# A nanobody against a UPF0033 domain-containing protein

The target is a UPF0033 domain-containing protein from Comamonadaceae.

Target sequence: MSGPNHNQRETPANQATPELDARGLGSPLPVLRAHRAMRELLPGEQLRVLTSHPQTVTEFQLLAKHVPGCELLSQEEREGSFVHLLLRRR

Starting nanobody, numbered sequentially like the target rather than by an antibody scheme: QVQLVESGGGLVQPGGSLRLSCAASRSISLYAFTGWYRQAPGKERESVASHYTWGPTLYADSVKGRFTISRDNAKNTVYLQMNSLKPEDTAVYYCTTATYAEGEMSWGQGTQVTVSS

Predicted starting complex, target first:
């Protein structure tokens, strides 16, 4: 448990979404870190992941496609970085 | 931490086949990712084949249908079967692994593959 910040019980609209900063990591490390972090969340919680490389767009889509209970809600590009929003469904 | 040793490279004629092996010093079932990369002289290292334990196997477009990554957990070995080799496949081939927790990939020392008449 890398001090998992998983003391959240629910994620009401007014609570901060956990964030994983994976900028600066080369593929495939960001998607591996995100996968591990998703397992530490409660069902219904979201995870925002920051990455630097455009290859992560496809990698996070593949993660959501292949990992049951993992859903990709959005992907945004801003100033050369990418922001992926994941949901743990169950 | 893990030691990776590649073997099976060599000189082969166009159209030939080689099977690369990568022996790991620890169980490869512990790793979320295994893969093969290559680097030709004067070029950047590029991904050739990738395997994620949670499902997908991916190949570079230039090798799809010709190369196959596989592994034998009992022998702690990852393989790359290379068929229909072309001169542009000439490179040093590196085996690599990563865990969920590591901030860096582990790399072997590489094995040379040369495709020439």
């Amino acid at each position: 448990m890398s001090g998992p910040n998983h003391n959240q019980r629910e994620t009401p609209a007014n609570q901060a979404t956990p964030e994983l900063d994976a900028r600066g990591l080369g593929s495939p490390l960001p998607v591996l870190r995100a996968h591990r972090a998703m397992r530490e969340l409660l069902p219904g919680e979201q995870l925002r992941v920051l990455t630097s490389h455009p290859q992560t767009v496809t990698e996070f889509q593949l993660l959501a496609k292949h990992v049951p209970g993992c859903e990709l809600l959005s992907q945004e590009e801003r100033e050369g970085s990418f922001v992926h929003l994941l949901l743990r469904r169950r | 931490q893990v030691q990776l040793v590649e073997s099976g490279g060599g000189l082969v004629q166009p159209g030939g086949s080689l099977r690369l092996s990568c022996a790991a010093s620890r169980s490869i079932s512990l790793y979320a990712f295994t893969g093969w990369y290559r680097q030709a002289p004067g070029k950047e290292r590029e991904s050739v084949a990738s395997h994620y334990t949670w499902g997908p196997t991916l190949y570079a477009d230039s090798v799809k249908g010709r190369f196959t990554i596989s592994r034998d957990n009992a022998k702690n070995t990852v393989y790359l079967q290379m068929n229909s080799l072309k001169p542009e496949d000439t490179a040093v081939y590196y085996c690599t692994t990563a865990t969920y927790a590591e901030g860096e990939m582990s790399w072997g020392q590489g094995t040379q593959v040369t495709v020439s008449s």

All structures and binding effects described here, however plausible, were computed and not measured.

## The CDR loops and the helix around target Leu32

In round 1, the binder carrying A32T + A101H was predicted to bind more weakly than the starting design, which remained the template. In CDR1, Ala32 had packed against target Leu32, whereas the more polar threonine only grazed it. In CDR3, His101 gained a backbone hydrogen bond to target Arg36, which apparently did not compensate.

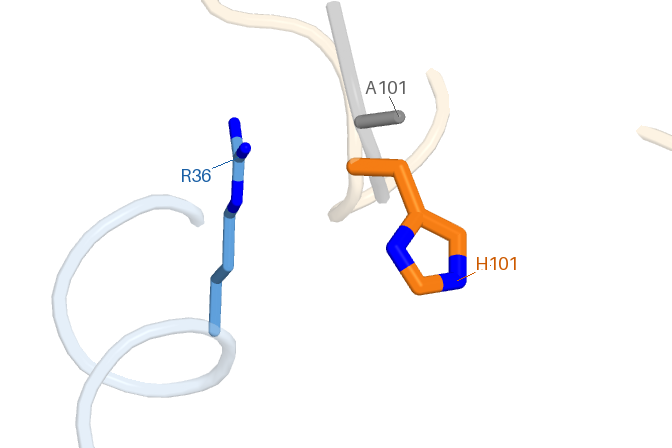
A101H beside target Arg36, with the old binder overlaid on the new pose; old side chains are gray, new ones orange and target residues blue. These views use one predicted model apiece and draw its polar contacts as dashes; the text follows the consensus of the predictions, so the two can differ.

In round 2, F33P + M105V was predicted to be strongly affinity-reducing. Binder Phe33 had covered target Pro28 and Leu32, and Met105 had reached target Pro28 and Leu29. The variant could not be placed reliably, perhaps because both shorter side chains withdrew from this hydrophobic patch.

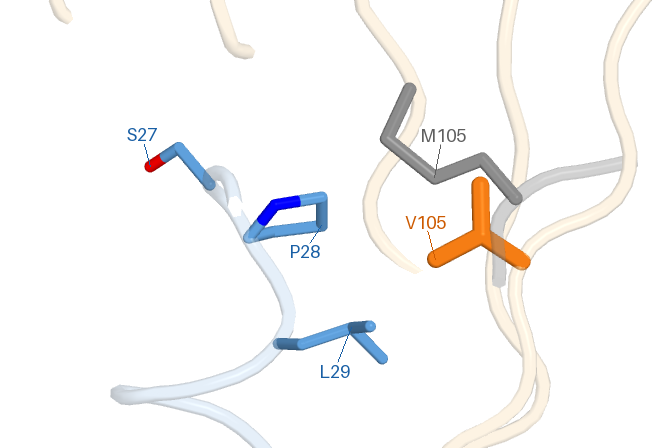
M105V near target Ser27, Pro28 and Leu29.

In round 3, P56W + T99W greatly weakened predicted binding. Pro56 in CDR2 had rested on target His66, and Thr99 in CDR3 had brushed target Leu32. No convincing complex emerged, suggesting that one or both bulky indoles could not be accommodated.

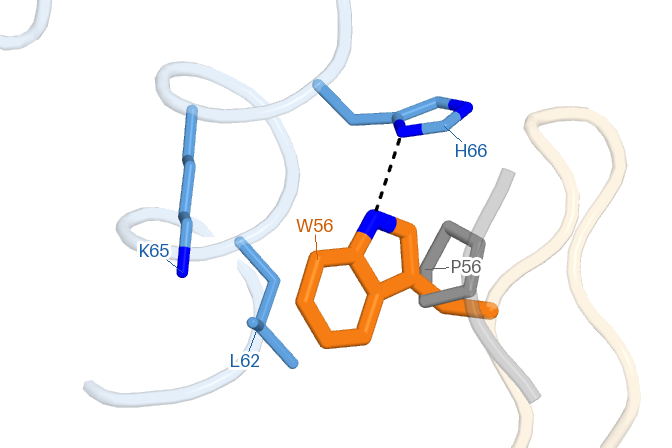
P56W near target Leu62, Lys65 and His66.

With T99I + E104T, in round 4, the modelled interaction was weaker than the template's. Ile99 lost threonine's light touch on target Leu32, while Thr104, like the glutamate before it, only skimmed target Leu29. Such marginal contacts did not explain the loss.

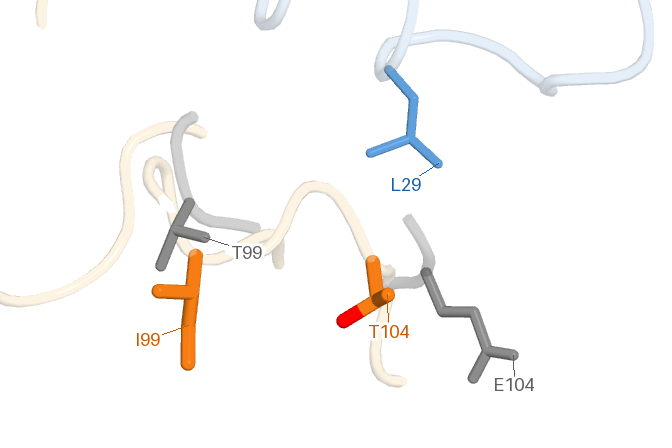
T99I + E104T, with target Leu29.

In round 5, P56E + G103R was computed to be roughly affinity-neutral and was not adopted. Glu56 retained proline's packing on target His66. Arg103 grazed target Leu29 and Arg33, as glycine had, and also Leu25. Binder Trp54 and Tyr100 each gained a contact while Tyr52 lost one, but neither new charge formed a salt bridge.

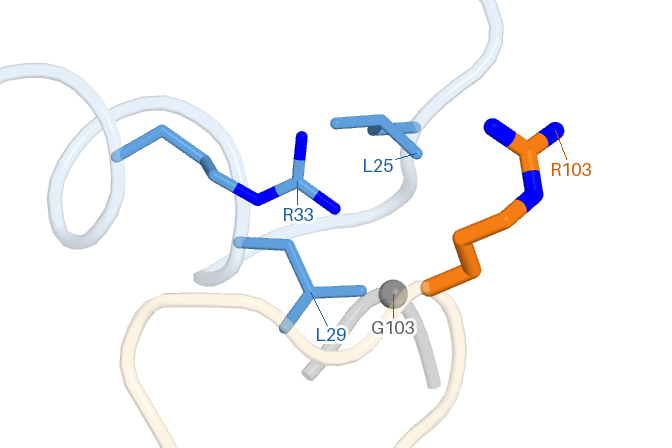
G103R near target Leu25, Leu29 and Arg33.

## Position 54 and the hydrophobic surface

In round 6, W54L + T99M sharply weakened predicted binding. Trp54 in CDR2 had spanned two target helices, contacting Val31, His35, Leu62, Leu63, His66 and the adjoining Val67, whereas Thr99 had been peripheral. No dependable pose was found. Leucine preserved hydrophobicity but possibly lacked the necessary broad, flat face.

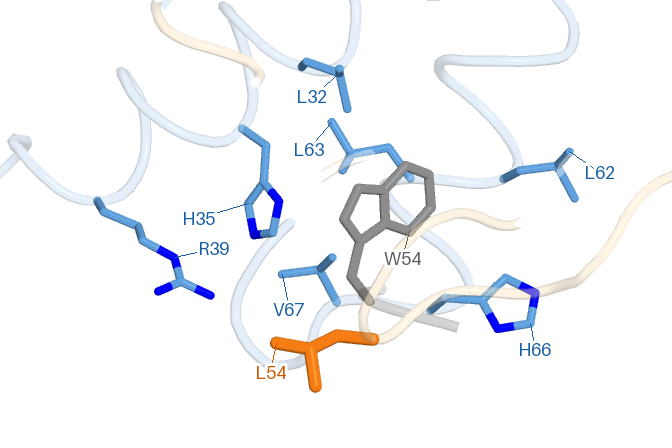
W54L overlaid on the earlier pose, near target His35, Leu62, Leu63, His66 and Val67.

Carrying W54S + P56N in round 7, the binder was expected to interact far more weakly than the template. Small polar residues replaced both the indole and the proline that had met target His66. The binding mode became uncertain, plausibly because serine could cover little of the hydrophobic surface.

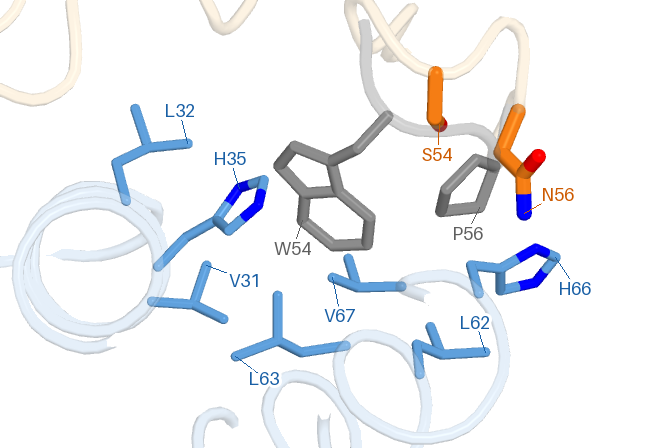
W54S + P56N overlaid on the earlier pose, near target Val31, Leu62, Leu63 and His66.

In round 8, W54E + A98E fell into the strongly affinity-reducing class of predictions. Again no reliable pose emerged. Carboxylates replaced Trp54 and CDR3's Ala98, which had lain near target Leu29 and Leu32. Burying either charge against leucines would probably have been costly.

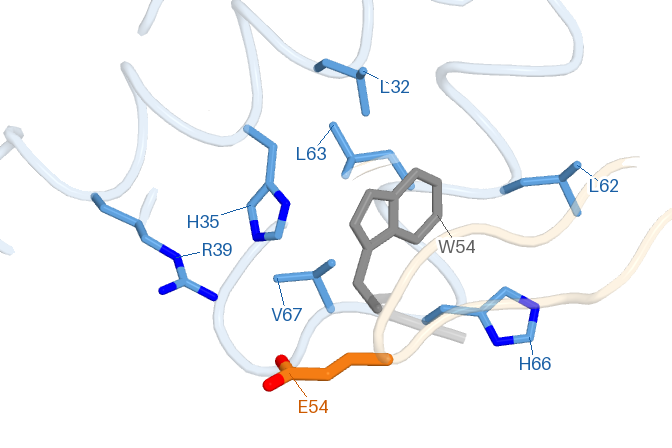
W54E overlaid on the earlier pose, near target His35, Leu62, Leu63 and Val67.

In round 9, F33Y + W54Y strengthened predicted binding and became the template. Tyr33 preserved phenylalanine's packing on target Pro28 and Leu32. Tyr54 retained only target His35, Leu63 and Val67 from tryptophan's wider footprint. Both positions stayed aromatic, but the contacts did not reveal the source of the gain.

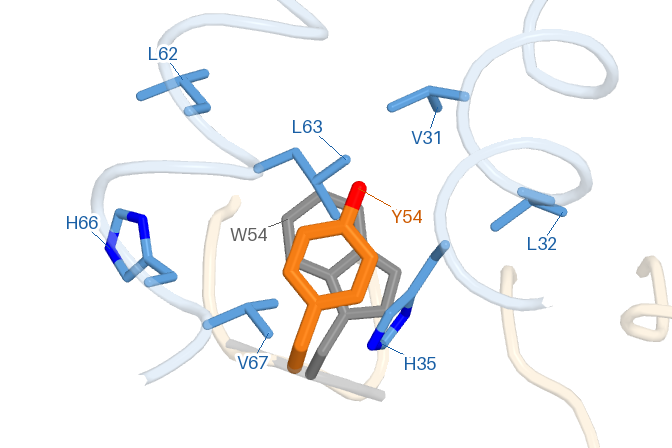
W54Y among target Val31, His35, Leu62, Leu63, His66 and Val67.

In round 10, the binder with Y52F + A98V was modelled as binding more strongly than the template, and replaced it. Phe52 in CDR2 kept tyrosine's contacts with target Pro28, Val31 and Leu32. Val98 packed against target Leu29 and Leu32, where alanine had made only glancing contact. Target Arg33 also gained a backbone hydrogen bond from binder Gly103 and a salt bridge with Glu104. Better hydrophobic filling may have settled CDR3, although neither substitution was tested alone.

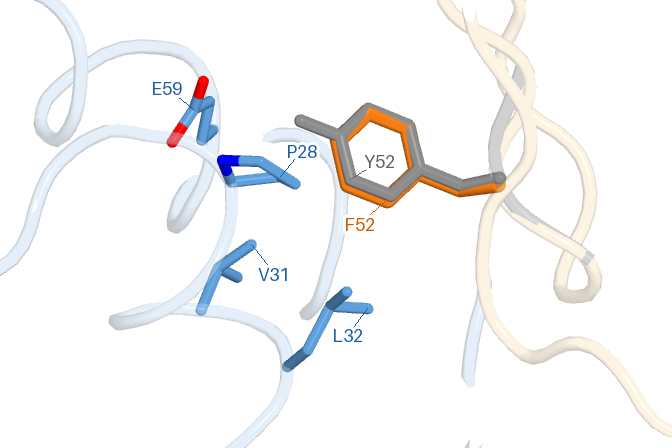
Y52F near target Pro28, Val31, Leu32 and Glu59.

In round 11, Y54W + P56S was predicted to be about affinity-neutral, so the template stood. Trp54 added target Val31, Leu32 and His35 to tyrosine's contacts in this template, Leu63 and Val67. Where proline had packed on target Leu62 and His66, Ser56 hydrogen-bonded to the former's backbone and to the latter. These gains were perhaps offset in CDR3, where Ala101, Gly103 and Glu104 lost their polar links to target Arg36 and Arg33.

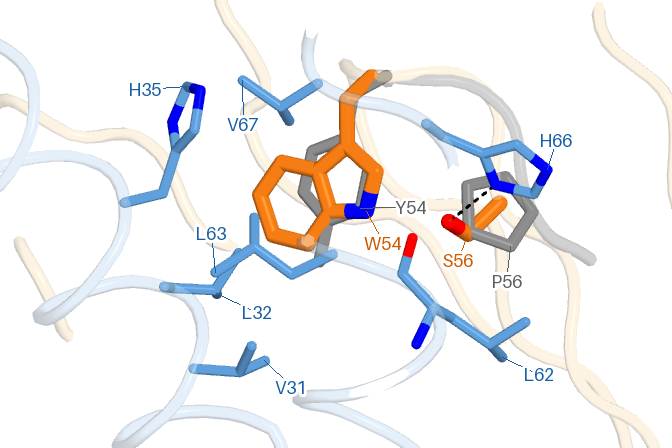
Y54W + P56S near target His35, Leu62, Leu63, His66 and Val67.

## CDR3, Pro56 and the target arginines

In round 12, P56S + G103L left predicted binding essentially unchanged and was set aside. Ser56 kept proline's packing partners. Leu103 exchanged glycine's backbone hydrogen bond to target Arg33 for packing on target Leu32, Arg33 and Arg36. The binder's Ala101 hydrogen bond and Glu104 salt bridge disappeared, so packing seemed to substitute for polar contacts.

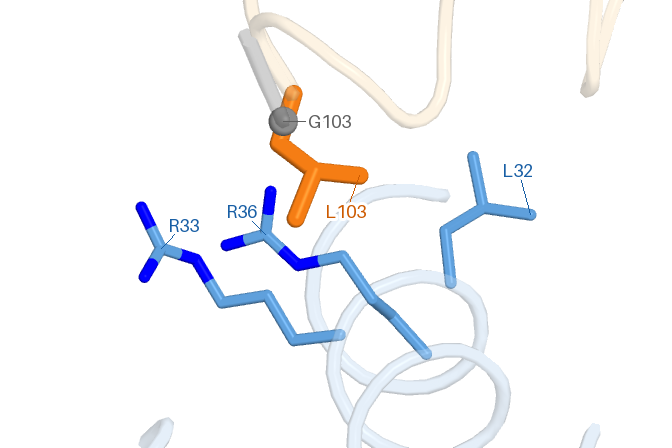
G103L near target Leu32, Arg33 and Arg36.

Carrying P56S + E102T in round 13, the binder formed a weaker computed interaction than the template. Ser56 packed as before, but Thr102 lost glutamate's slight contact with target Arg36. The Ala101 and Glu104 links vanished again, this time without new packing. Since Ser56 had appeared in two neutral variants, removing an acid near the target's arginines was the likelier cause.

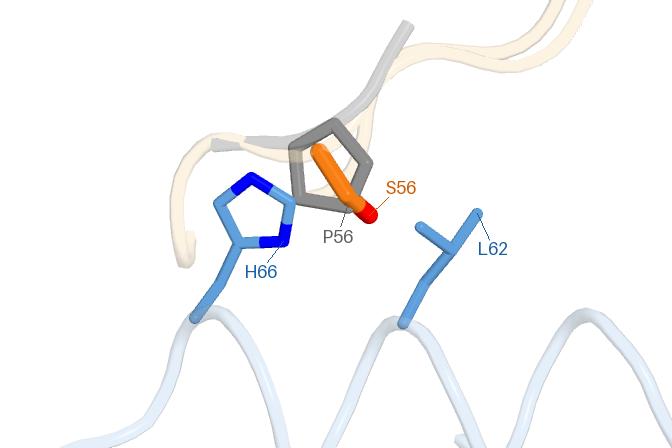
P56S beside target Leu62 and His66.

In round 14, Y100R + M105Q was predicted to be severely affinity-reducing. Binder Tyr100 had both packed against and hydrogen-bonded to target His35 and Arg36. Arg100 scarcely reached Arg36, possibly because like charges repelled. Gln105 kept target Pro28 and bonded to the Ser27 backbone but lost Leu29. The pose shifted, pulling binder Phe52 off target Pro28 and Tyr54 off Leu63.

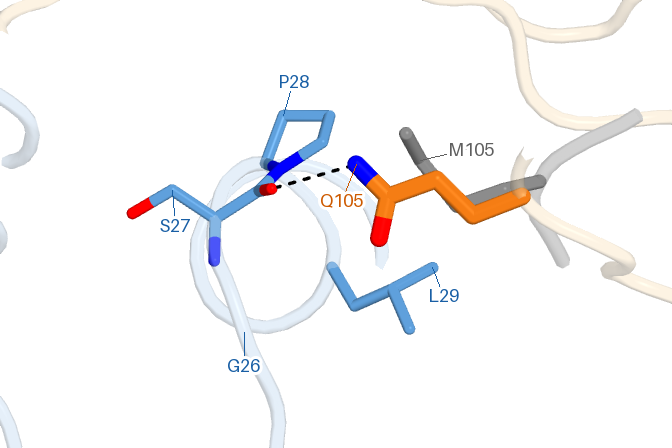
M105Q near target Gly26, Ser27, Pro28 and Leu29.

In round 15, P56S + M105Q weakened predicted binding. Ser56 held only target His66, and Gln105 merely brushed the Pro28 and Leu29 that methionine had packed against. Despite new contacts from binder Phe52 and Leu58, Tyr100 lost its hold on target His35 and its packing on Arg36. Methionine's nonpolar side chain may therefore have helped position the whole loop.

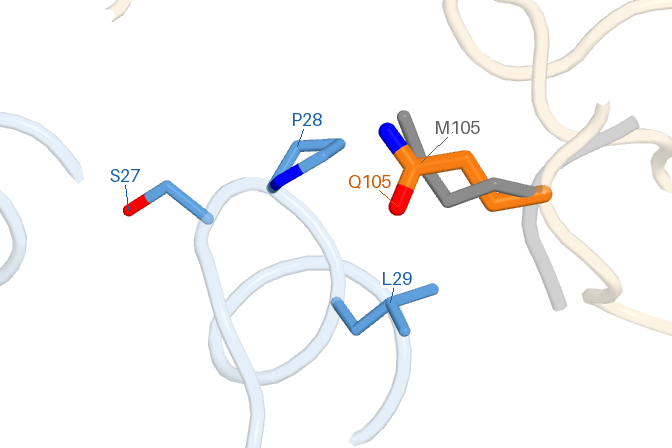
M105Q beside target Ser27, Pro28 and Leu29.

## CDR2 and the surface around target Leu62 and His35

With Y54W + L58A, in round 16, the modelled interaction was far weaker than the template's. Trp54 again touched more of the target than tyrosine, but Ala58 lost leucine's packing on target Leu62. Binder Tyr100 and Ala101 also loosened from target Arg36. Tryptophan had been tolerated in round 11, which pointed toward the shortened side chain at 58.

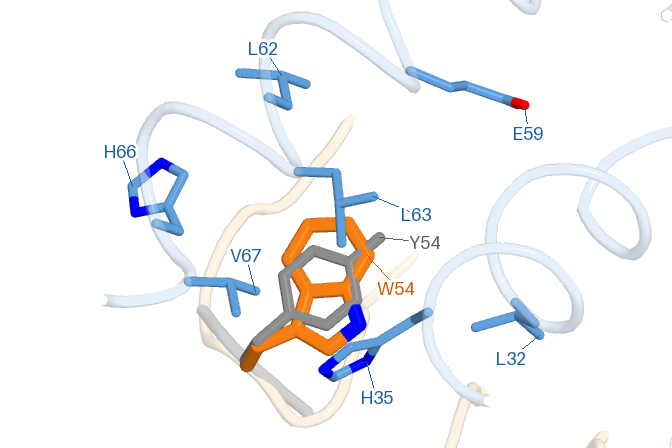
Y54W near target His35, Leu62, Leu63 and Val67.

In round 17, Y54W + P56D was classed as strongly affinity-reducing in the predictions. Trp54 packed broadly, and Asp56 kept proline's partners while adding a hydrogen bond to target His66, although binder Tyr100 lost packing on target Arg36. The variant differed from round 11 only in having aspartate instead of serine. Charge alone was a doubtful explanation, since Glu56 had been tolerated in an earlier template; aspartate's shorter reach perhaps held it too close to target Leu62.

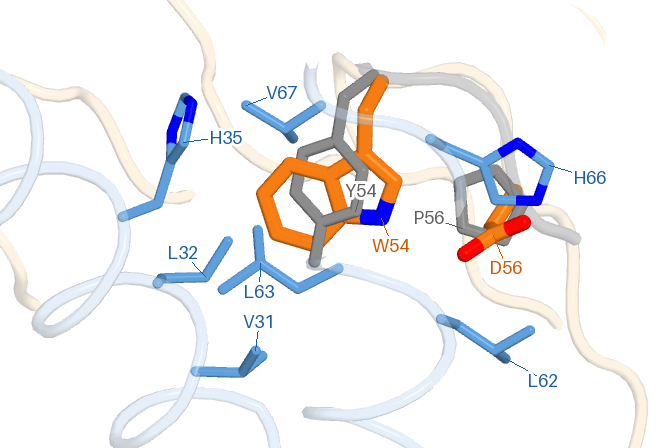
Y54W + P56D near target Val31, His35, Leu62, Leu63 and His66.

In round 18, G55N + Y100W greatly weakened predicted binding. Asn55 lost glycine's faint contact with target His66. Trp100 still packed on target His35 and Arg36 and reached Arg39, but lacked tyrosine's hydrogen bond to His35. Either that loss or reduced backbone freedom at 55 could have been responsible.

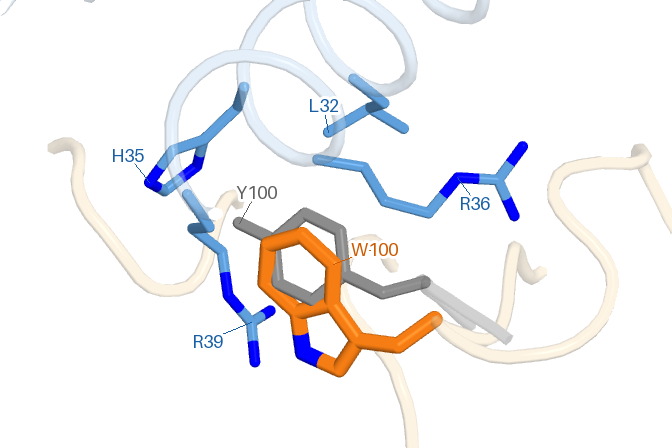
Y100W near target Leu32, His35, Arg36 and Arg39.

Carrying Y54R + G55K in round 19, the binder was expected to interact far more weakly than the template, and no credible pose was obtained. Two long cations replaced the ring on target Leu63 and Val67 and the glycine beside His66, probably a poor match for this largely nonpolar surface.

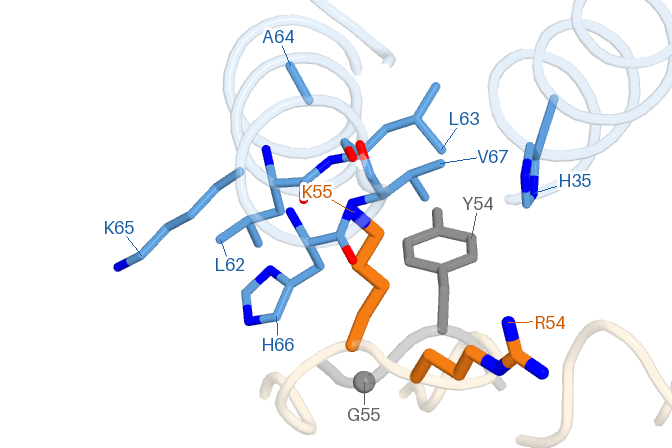
Y54R + G55K overlaid on the earlier pose, near target Leu63, Lys65, His66 and Val67.

## What the target asks of a binder

The best design was the round 10 template, carrying F33Y + Y52F + W54Y + A98V. It had a confidently modelled interface and far better predicted binding than the start.

Final sequence: QVQLVESGGGLVQPGGSLRLSCAASRSISLYAYTGWYRQAPGKERESVASHFTYGPTLYADSVKGRFTISRDNAKNTVYLQMNSLKPEDTAVYYCTTVTYAEGEMSWGQGTQVTVSS

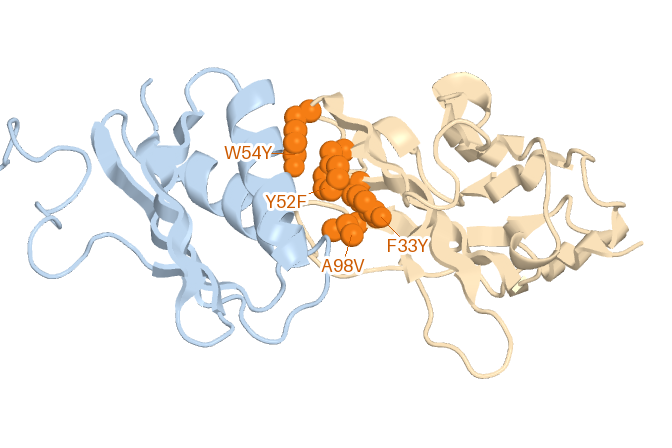
The final complex, with the target pale blue, the binder pale orange and side chains that differ from the start as orange spheres.

The predictions favored nonpolar coverage of target Pro28, Leu29, Val31 and Leu32, supplied by aromatic rings at binder positions 33 and 52, valine at 98 and methionine at 105. Framework Tyr37 bordered this patch with a hydrogen bond to the target's Ser27 backbone. Target Leu63 and Val67 called for tyrosine or tryptophan at 54, and target Leu62 for leucine at 58. Position 56 accepted proline or serine.

On the polar side, the predictions favored binder Tyr100 against target His35 and Arg36, CDR3 backbone hydrogen bonds to both Arg33 and Arg36, and acidic residues at 102 and 104, the latter pairing with Arg33.

Because substitutions came in pairs, the warnings remained inferences: avoid nonaromatic residues at 54, aspartate at 56, charge against the leucine patch, and replacement of Gly55, Leu58, Thr99, Tyr100 or Met105. Additional contacts alone did not ensure better predicted binding.